Biochemist: The binder covers a patch of a nucleotidyltransferase domain-containing protein, made up of one face of a helix near the N-terminus and a C-terminal strand with its flanking turn and tail.
The target sequence is: MVLRLWACKSGVKRMTDNYPVPVTDTLLKEITRRIVERFDPERIVLFGSRATGSSRTDSDVDLLVVMDTNRPPIQRAIEVKRACRPRFVSMDVLVKTPQEMEARLERGSFFLRQILEQGKVLYERQP
The starting nanobody is: DVQLVESGGGLVQPGGSLRLSCAASESILRRYGIAWYRQGPGEQRELVAVIYVYGLEKYADSVKGRFTISRDNAKNMVYLLMSNLRPEDTAVYYCNRIRGTPWGQGTQVTVSS

Modelled complex:
Amino acid sequence: MVLRLWACKSGVKRMTDNYPVPVTDTLLKEITRRIVERFDPERIVLFGSRATGSSRTDSDVDLLVVMDTNRPPIQRAIEVKRACRPRFVSMDVLVKTPQEMEARLERGSFFLRQILEQGKVLYERQP
Amino acid sequence: DVQLVESGGGLVQPGGSLRLSCAASESILRRYGIAWYRQGPGEQRELVAVIYVYGLEKYADSVKGRFTISRDNAKNMVYLLMSNLRPEDTAVYYCNRIRGTPWGQGTQVTVSS
């Protein structure tokens, strides 16, 4: 079922249904797996309404991905979304390096602190 | 505060099976993946297996195919089913979230004839 949300090469008929697809635990696990396999991140944190339990079917999947990278920030998000975003699921992806996370938290970023305090940790690499 | 609490260890013969249990608070299980670690005498604690919030699992190479990690959110439990046990699996086993502190007392697993 989850595999039908990523386009098939074999010419399977396109889904004509434009309604948002429910974001299940199985879908979040698969999104996580795709990011981990491609990018080997240090951490993936789900935040926003889906982390707090207030989400609707059409709510974004909001992810913080912490990983080493030399890419500019905009290109990081595009590449991660391309690797993991299911069709018909709205996603926002924030990609930070570990050094950027450390610097922002030392400066007192309320936004990043809230993500880390209220988010769900979908994946964390062992030290 | 009450931490994660390990149980289910014991003495078992090589080739045997044992299931370890990790009792954790709902607040921890809701937000974090839980890992099993083990520490033999004079050794450093090493990762054995981890299960993430939505069920992604990872295993150390030394236990793949023999150990299975699982979680039961309704009971606030994480389990480690150990099969085909070997003498080198002898250790104190701990559960914790990754980078979590403090550590519990652990549960001793001894694999011996």
How do they fit together?

Structural biologist: Numbering each chain sequentially, with no antibody scheme, the nanobody's CDR1 meets the target at L116 to V121. CDR2 spans the strand and the helix from D25 to R33, while CDR3 and framework L47 lie against the tail, which ends at P127. Every structure and outcome here is a computed prediction, untested by experiment.

Biochemist: What does Y to H at position 32, in CDR1, do?

Structural biologist: It is predicted to be severely damaging. The binder's Y32 rests against the target's V121, and with histidine there is no reliable model of the complex. A smaller, more polar ring probably covers valine poorly. The starting sequence remains the working design.

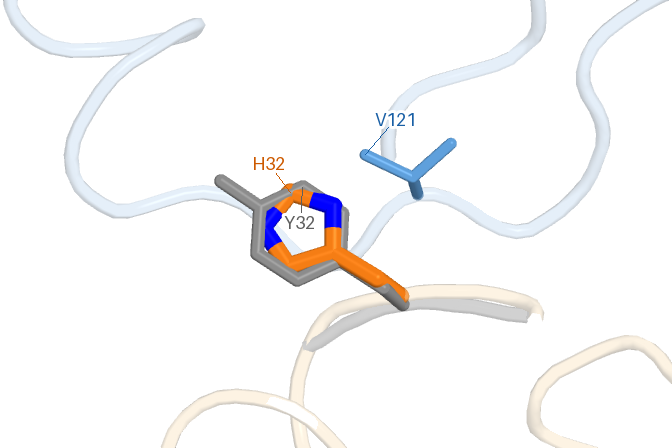
Y to H at position 32 beside the target's V121, with the old side chain in gray, the new one in orange and target residues in blue. Each close-up shows one of several predicted models, with close polar atoms joined by dashes; the text goes by what most predictions agree on, which may be fewer bonds.

Biochemist: And Y to H at position 52, in CDR2?

Structural biologist: A large reduction in affinity is expected. Y52 lies along the target's L122, Y123 and E124 and hydrogen bonds to the E124 backbone. The mutant cannot be placed with confidence, perhaps because histidine offers that strand less hydrophobic surface.

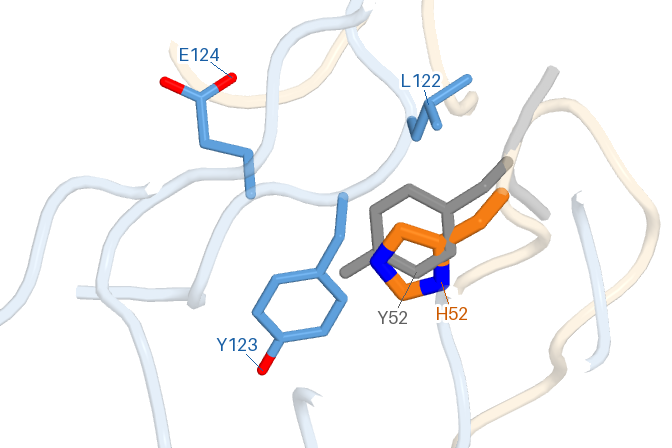
Y to H at position 52, with the target's L122, Y123 and E124.

Biochemist: What about G to R at position 55, in the same loop?

Structural biologist: That is predicted to be highly damaging. G55 only grazes K29 on the target helix, and arginine leaves the binding mode uncertain. There may be little room for a side chain, or the loop may need glycine's backbone freedom.

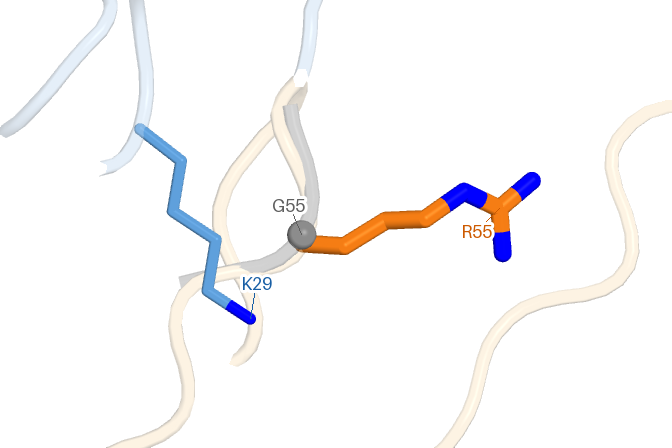
G to R at position 55, next to the target's K29.

Biochemist: How does I to M at position 98, in CDR3, fare?

Structural biologist: It is predicted to be advantageous, and this mutant becomes the working design. Both residues pack against the target's E124 and Q126, so the contacts alone don't explain the gain. Unbranched, flexible methionine may settle better along those side chains.

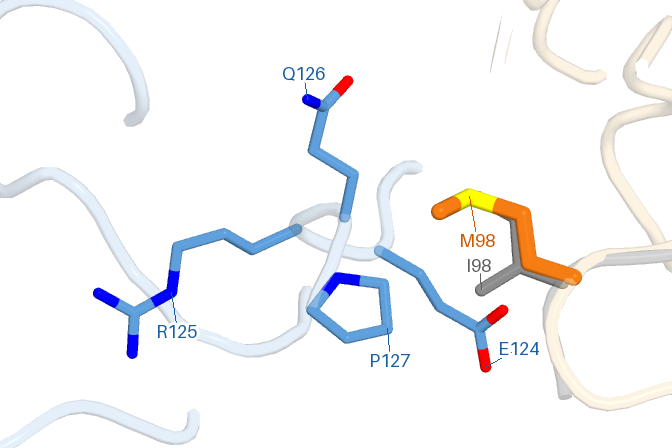
I to M at position 98, with target residues E124 to P127.

Biochemist: Suppose we make G to P at position 55?

Structural biologist: Affinity is expected to fall sharply. Where glycine brushes the target's K29, proline yields no dependable complex. Arginine and proline have little in common, which suggests that the loss of glycine itself matters, possibly for the shape of the CDR2 turn.

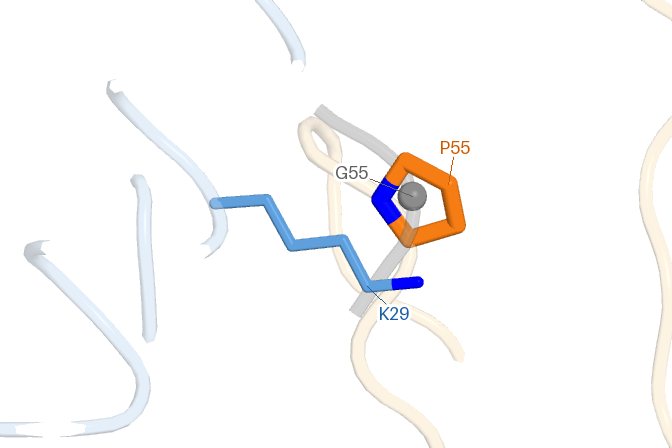
G to P at position 55, near the target's K29.

Biochemist: What follows from R to L at position 31, in CDR1?

Structural biologist: The mutation is predicted to be severely damaging. R31 hydrogen bonds to the backbone of the target's L116, E117 and G119, packs against Q118, and pairs its own backbone with that of V121. Arginine suits the exposed carbonyls at the end of a helix. Leucine's side chain cannot donate to them, which plausibly explains why no clear binding mode emerges.

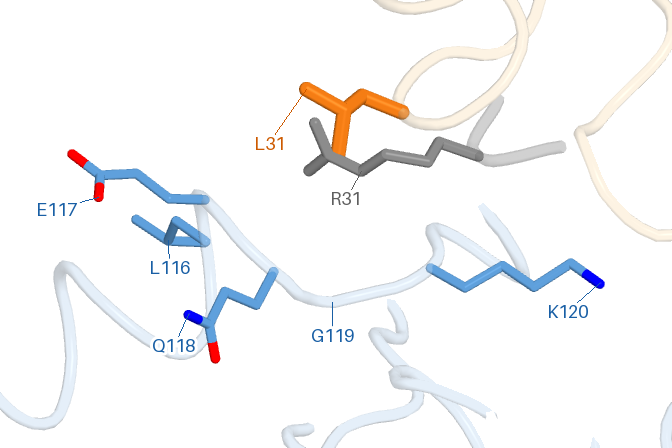
R to L at position 31, with target residues L116 to K120.

Biochemist: And M to R at position 98?

Structural biologist: It is expected to reduce affinity greatly. The methionine lies against the target's E124 and Q126, whereas the arginine mutant has no trustworthy placement. A nearby glutamate might seem to invite a positive charge, but this site appears to prefer uncharged packing.

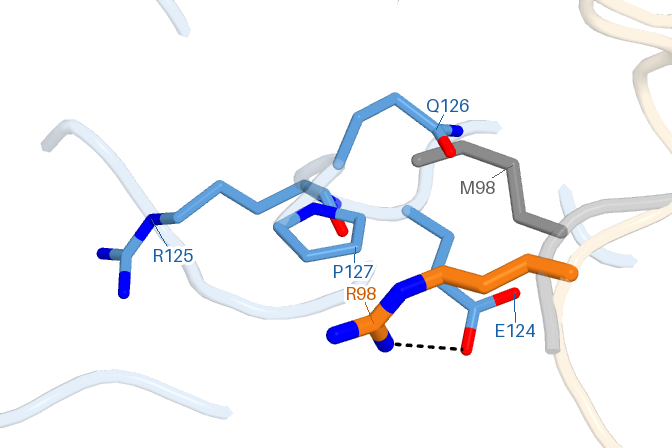
M to R at position 98, alongside target residues E124 to P127.

Biochemist: What is the prediction for Y to M at position 52?

Structural biologist: It is predicted to be very damaging. Tyrosine's contacts with the target's L122 to E124 give way to an uncertain complex. Methionine is hydrophobic, so that property alone seems insufficient without a broad, flat ring.

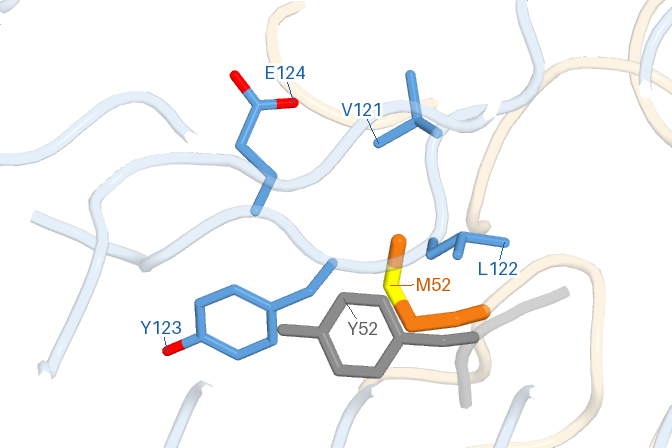
Y to M at position 52, with target residues V121 to E124.

Biochemist: What happens with R to E at position 30, in CDR1?

Structural biologist: This is expected to enhance affinity, and it joins M98 in the working design. R30 makes only glancing contact with the target's K120, while E30 hydrogen bonds to that lysine through its own backbone. Removing a positive charge near lysine may help, although no salt bridge appears. Elsewhere, the binder's R99 gains packing against E124, Y52 loses it, and Y54 gives up a hydrogen bond to K120.

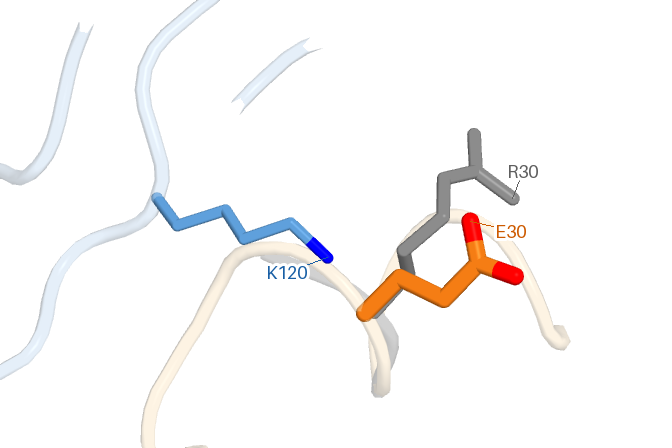
R to E at position 30, beside the target's K120.

Biochemist: How about V to T at position 53, in CDR2?

Structural biologist: Heavy damage is predicted. V53 hardly reaches the target's V121, yet with threonine the complex is no longer modelled reliably. So faint a contact doesn't explain it. Swapping a methyl for a hydroxyl might disturb the loop's own packing.

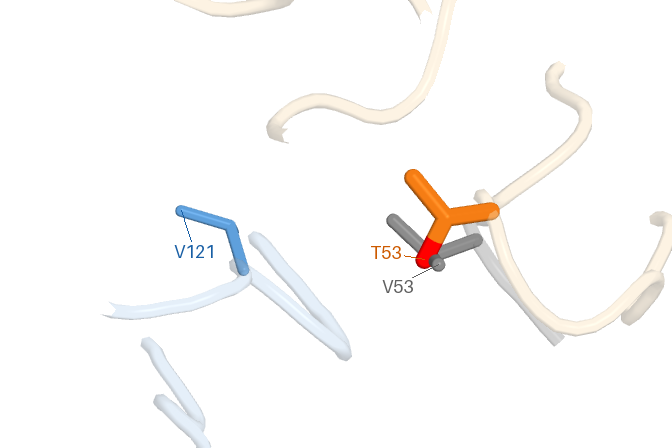
V to T at position 53, near the target's V121.

Biochemist: And Y to Q at position 52?

Structural biologist: Expected affinity drops a long way. Glutamine keeps tyrosine's hydrogen bond to the target's E124 backbone and its packing on Y123, but loses L122. The binder's E30 also loses its bond to K120. Preserving the E124 hydrogen bond therefore seems a poor substitute for the ring.

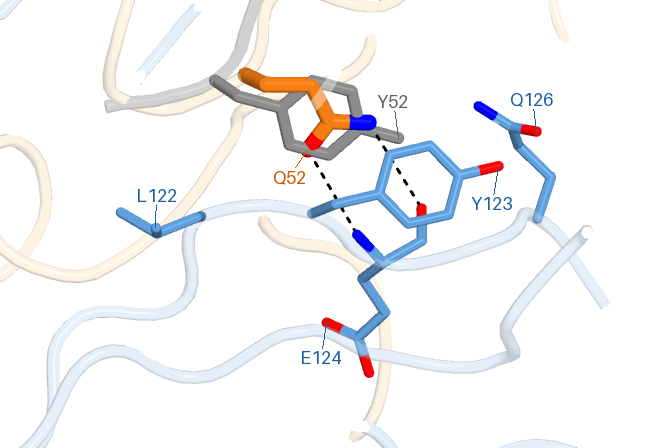
Y to Q at position 52, with the target's L122, Y123, E124 and Q126.

Biochemist: What does K to R at position 58, at the end of CDR2, do?

Structural biologist: It is predicted to be tolerated, with essentially no change. Either residue just skims the target's V36 and Y123, consistent with a peripheral site that accepts both long, positive side chains. The working design keeps lysine.

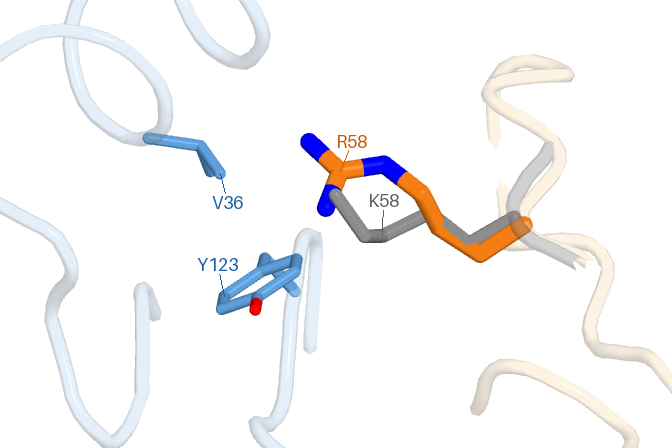
K to R at position 58, with the target's V36 and Y123.

Biochemist: What about Y to M at position 52, now with E30 present?

Structural biologist: Again it is predicted to be severely damaging. Tyrosine here contacts the target's L122 and Y123 and bonds to the E124 backbone, while methionine gives no convincing complex. The mutation in CDR1 does not appear to ease the need for the ring.

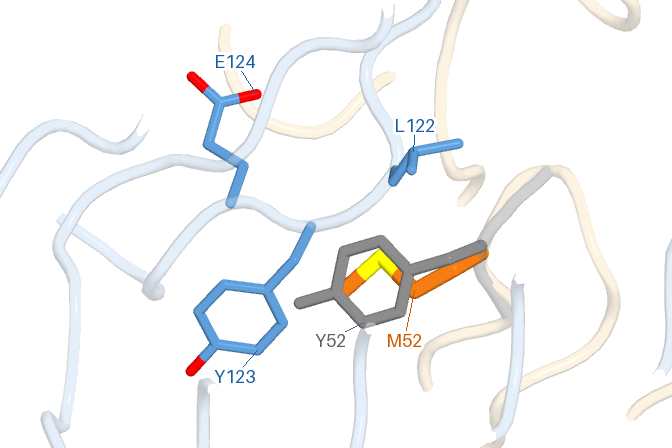
Y to M at position 52, against target residues L122 to E124.

Biochemist: How does Y to T at position 32 come out?

Structural biologist: It is expected to reduce affinity substantially. Threonine scarcely reaches the target's V121, which tyrosine packs against. The binder also loses the bonds from E30 to K120 and from R31 to the L116 backbone, along with R99's packing on P127. Together with histidine, this suggests that a large ring here helps seat CDR1.

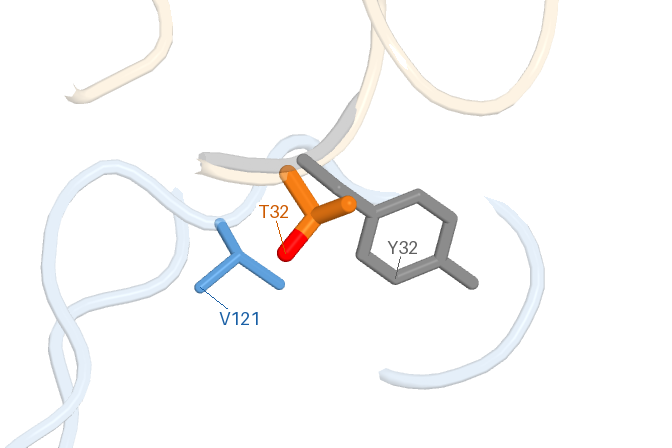
Y to T at position 32, beside the target's V121.

Biochemist: And M to L at position 98?

Structural biologist: That is predicted to be damaging, though less so than arginine. Leucine keeps the contact with the target's E124 but loses Q126, while the binder's E30 loses its bond to K120 and R99 its packing on P127. Both branched residues trail methionine, so a slender, uncharged chain seems to fit this tail best.

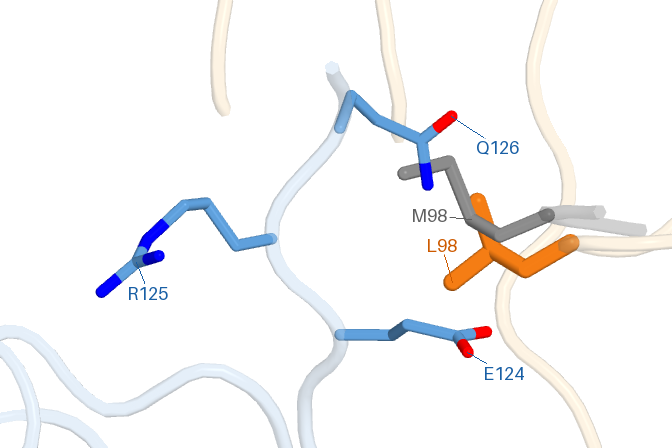
M to L at position 98, with the target's E124, R125 and Q126.

Biochemist: What comes of R to P at position 31?

Structural biologist: A steep loss of affinity is expected, and the binder's placement becomes uncertain. Like leucine, proline cannot replace arginine's bonds to the backbone of the target's L116, E117 and G119. It also lacks a backbone NH and could distort the pairing with V121.

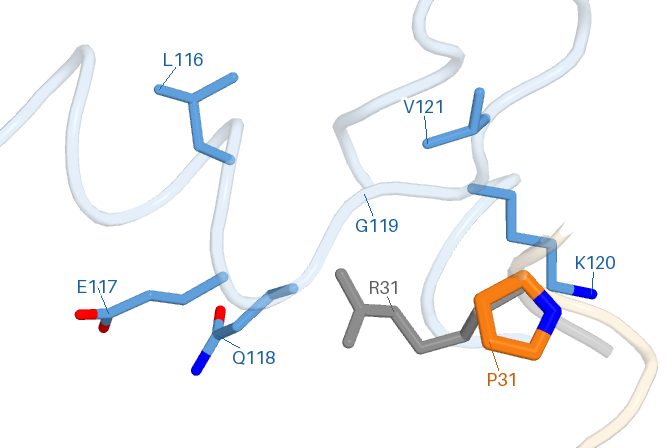
R to P at position 31, with target residues L116 to V121.

Biochemist: What about Y to N at position 54, in CDR2?

Structural biologist: The mutant is predicted to suffer serious damage. Y54 fits between the target's helix and strand, against D25, L28, K29, L46 and L122. Asparagine keeps only K29 and adds a hydrogen bond to T32, while the binder's E30 loses its bond to K120. A new polar contact apparently cannot compensate for vacating a leucine-lined pocket.

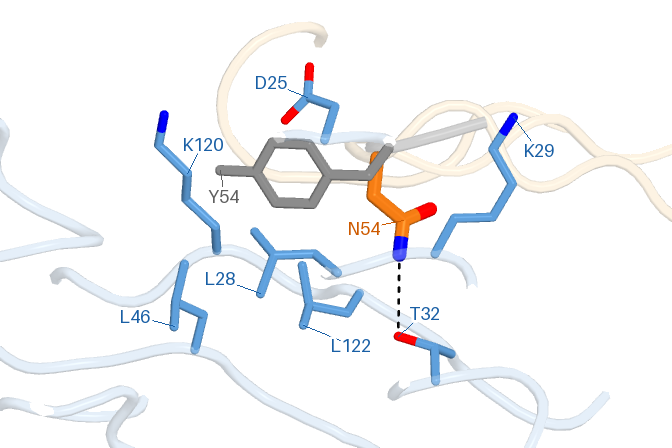
Y to N at position 54, among the target's D25, L28, K29, T32, L46, K120 and L122.

Biochemist: And L to I at position 56, in the same loop?

Structural biologist: It is expected to reduce affinity. Isoleucine retains leucine's packing on the target's K29 and R33 and adds T32. The binder's Y52 regains E124, but E30 loses its bond to K120. The added contacts bring no benefit, perhaps because branching next to the backbone shifts how the binder sits.

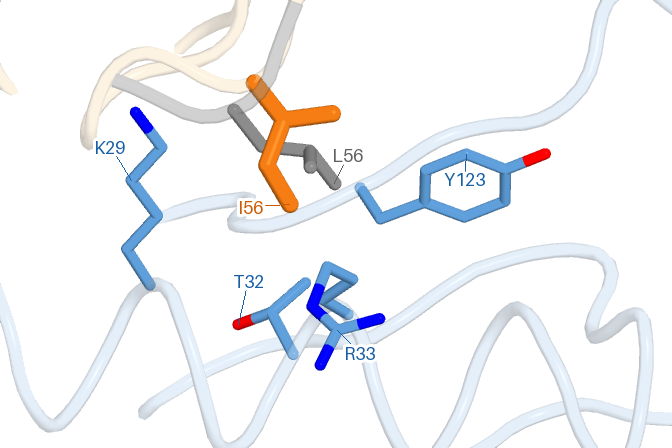
L to I at position 56, with the target's K29, T32, R33 and Y123.

Biochemist: How does Y to F at position 52 fare?

Structural biologist: It is predicted to be advantageous, and the working design takes it on. Phenylalanine gives up the hydrogen bond to the target's E124 backbone but packs along L122, Y123 and now E124, while the binder's R99 loses its packing on E124. Glutamine keeps that bond and does badly, as do histidine and methionine, so the six-membered aromatic ring is probably what counts.

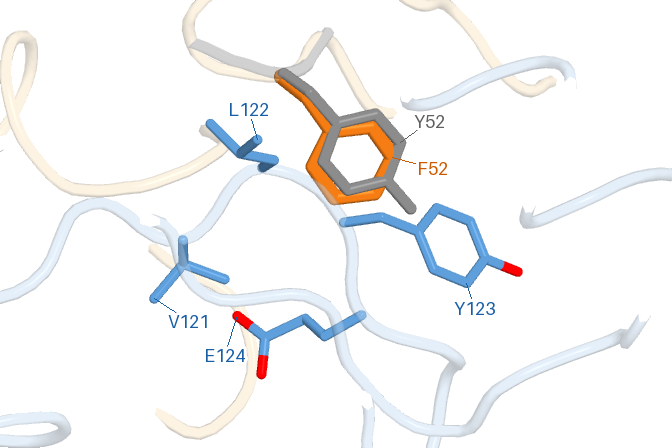
Y to F at position 52, with target residues V121 to E124.

Biochemist: Which design is best overall?

Structural biologist: The one combining R to E at position 30, Y to F at position 52 and I to M at position 98. It is expected to bind far more strongly than the starting nanobody, and its interface is modelled with confidence. The binder's R99 forms a salt bridge with the target's E124, bonds to the R125 backbone and rests on P127, though it also sits near the like-charged R43.
Its sequence is: DVQLVESGGGLVQPGGSLRLSCAASESILERYGIAWYRQGPGEQRELVAVIFVYGLEKYADSVKGRFTISRDNAKNMVYLLMSNLRPEDTAVYYCNRMRGTPWGQGTQVTVSS

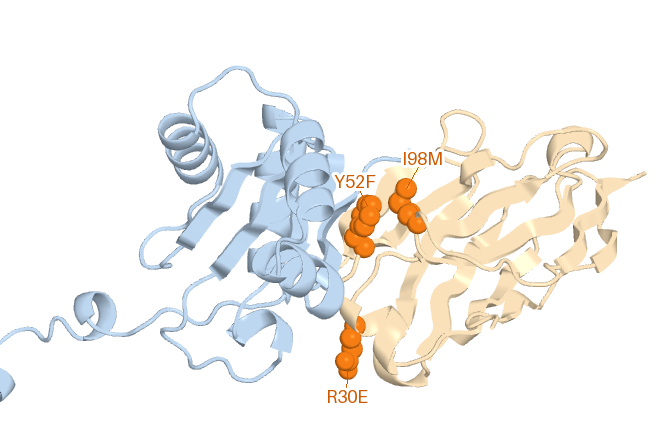
The whole final complex, with the target in pale blue, the binder in pale orange and the side chains that differ from the start as orange spheres.

Biochemist: So what does this target want from a binder?

Structural biologist: The predictions favor arginine at binder position 31 to bond with the target backbone around L116 to G119, and large aromatic rings along the strand: tyrosine at 32 on V121, phenylalanine at 52 on L122 to E124, and tyrosine at 54 between strand and helix. They also favor methionine at 98 against the tail, leucine at 56 against the helix, and glutamate over arginine at 30 near K120. Position 58 accepts lysine or arginine.

They argue against smaller or more polar replacements for the three rings, even ones offering a hydrogen bond, and against leucine or proline at 31 and arginine or branching at 98. V53 and G55 are best left alone, however little they touch the target.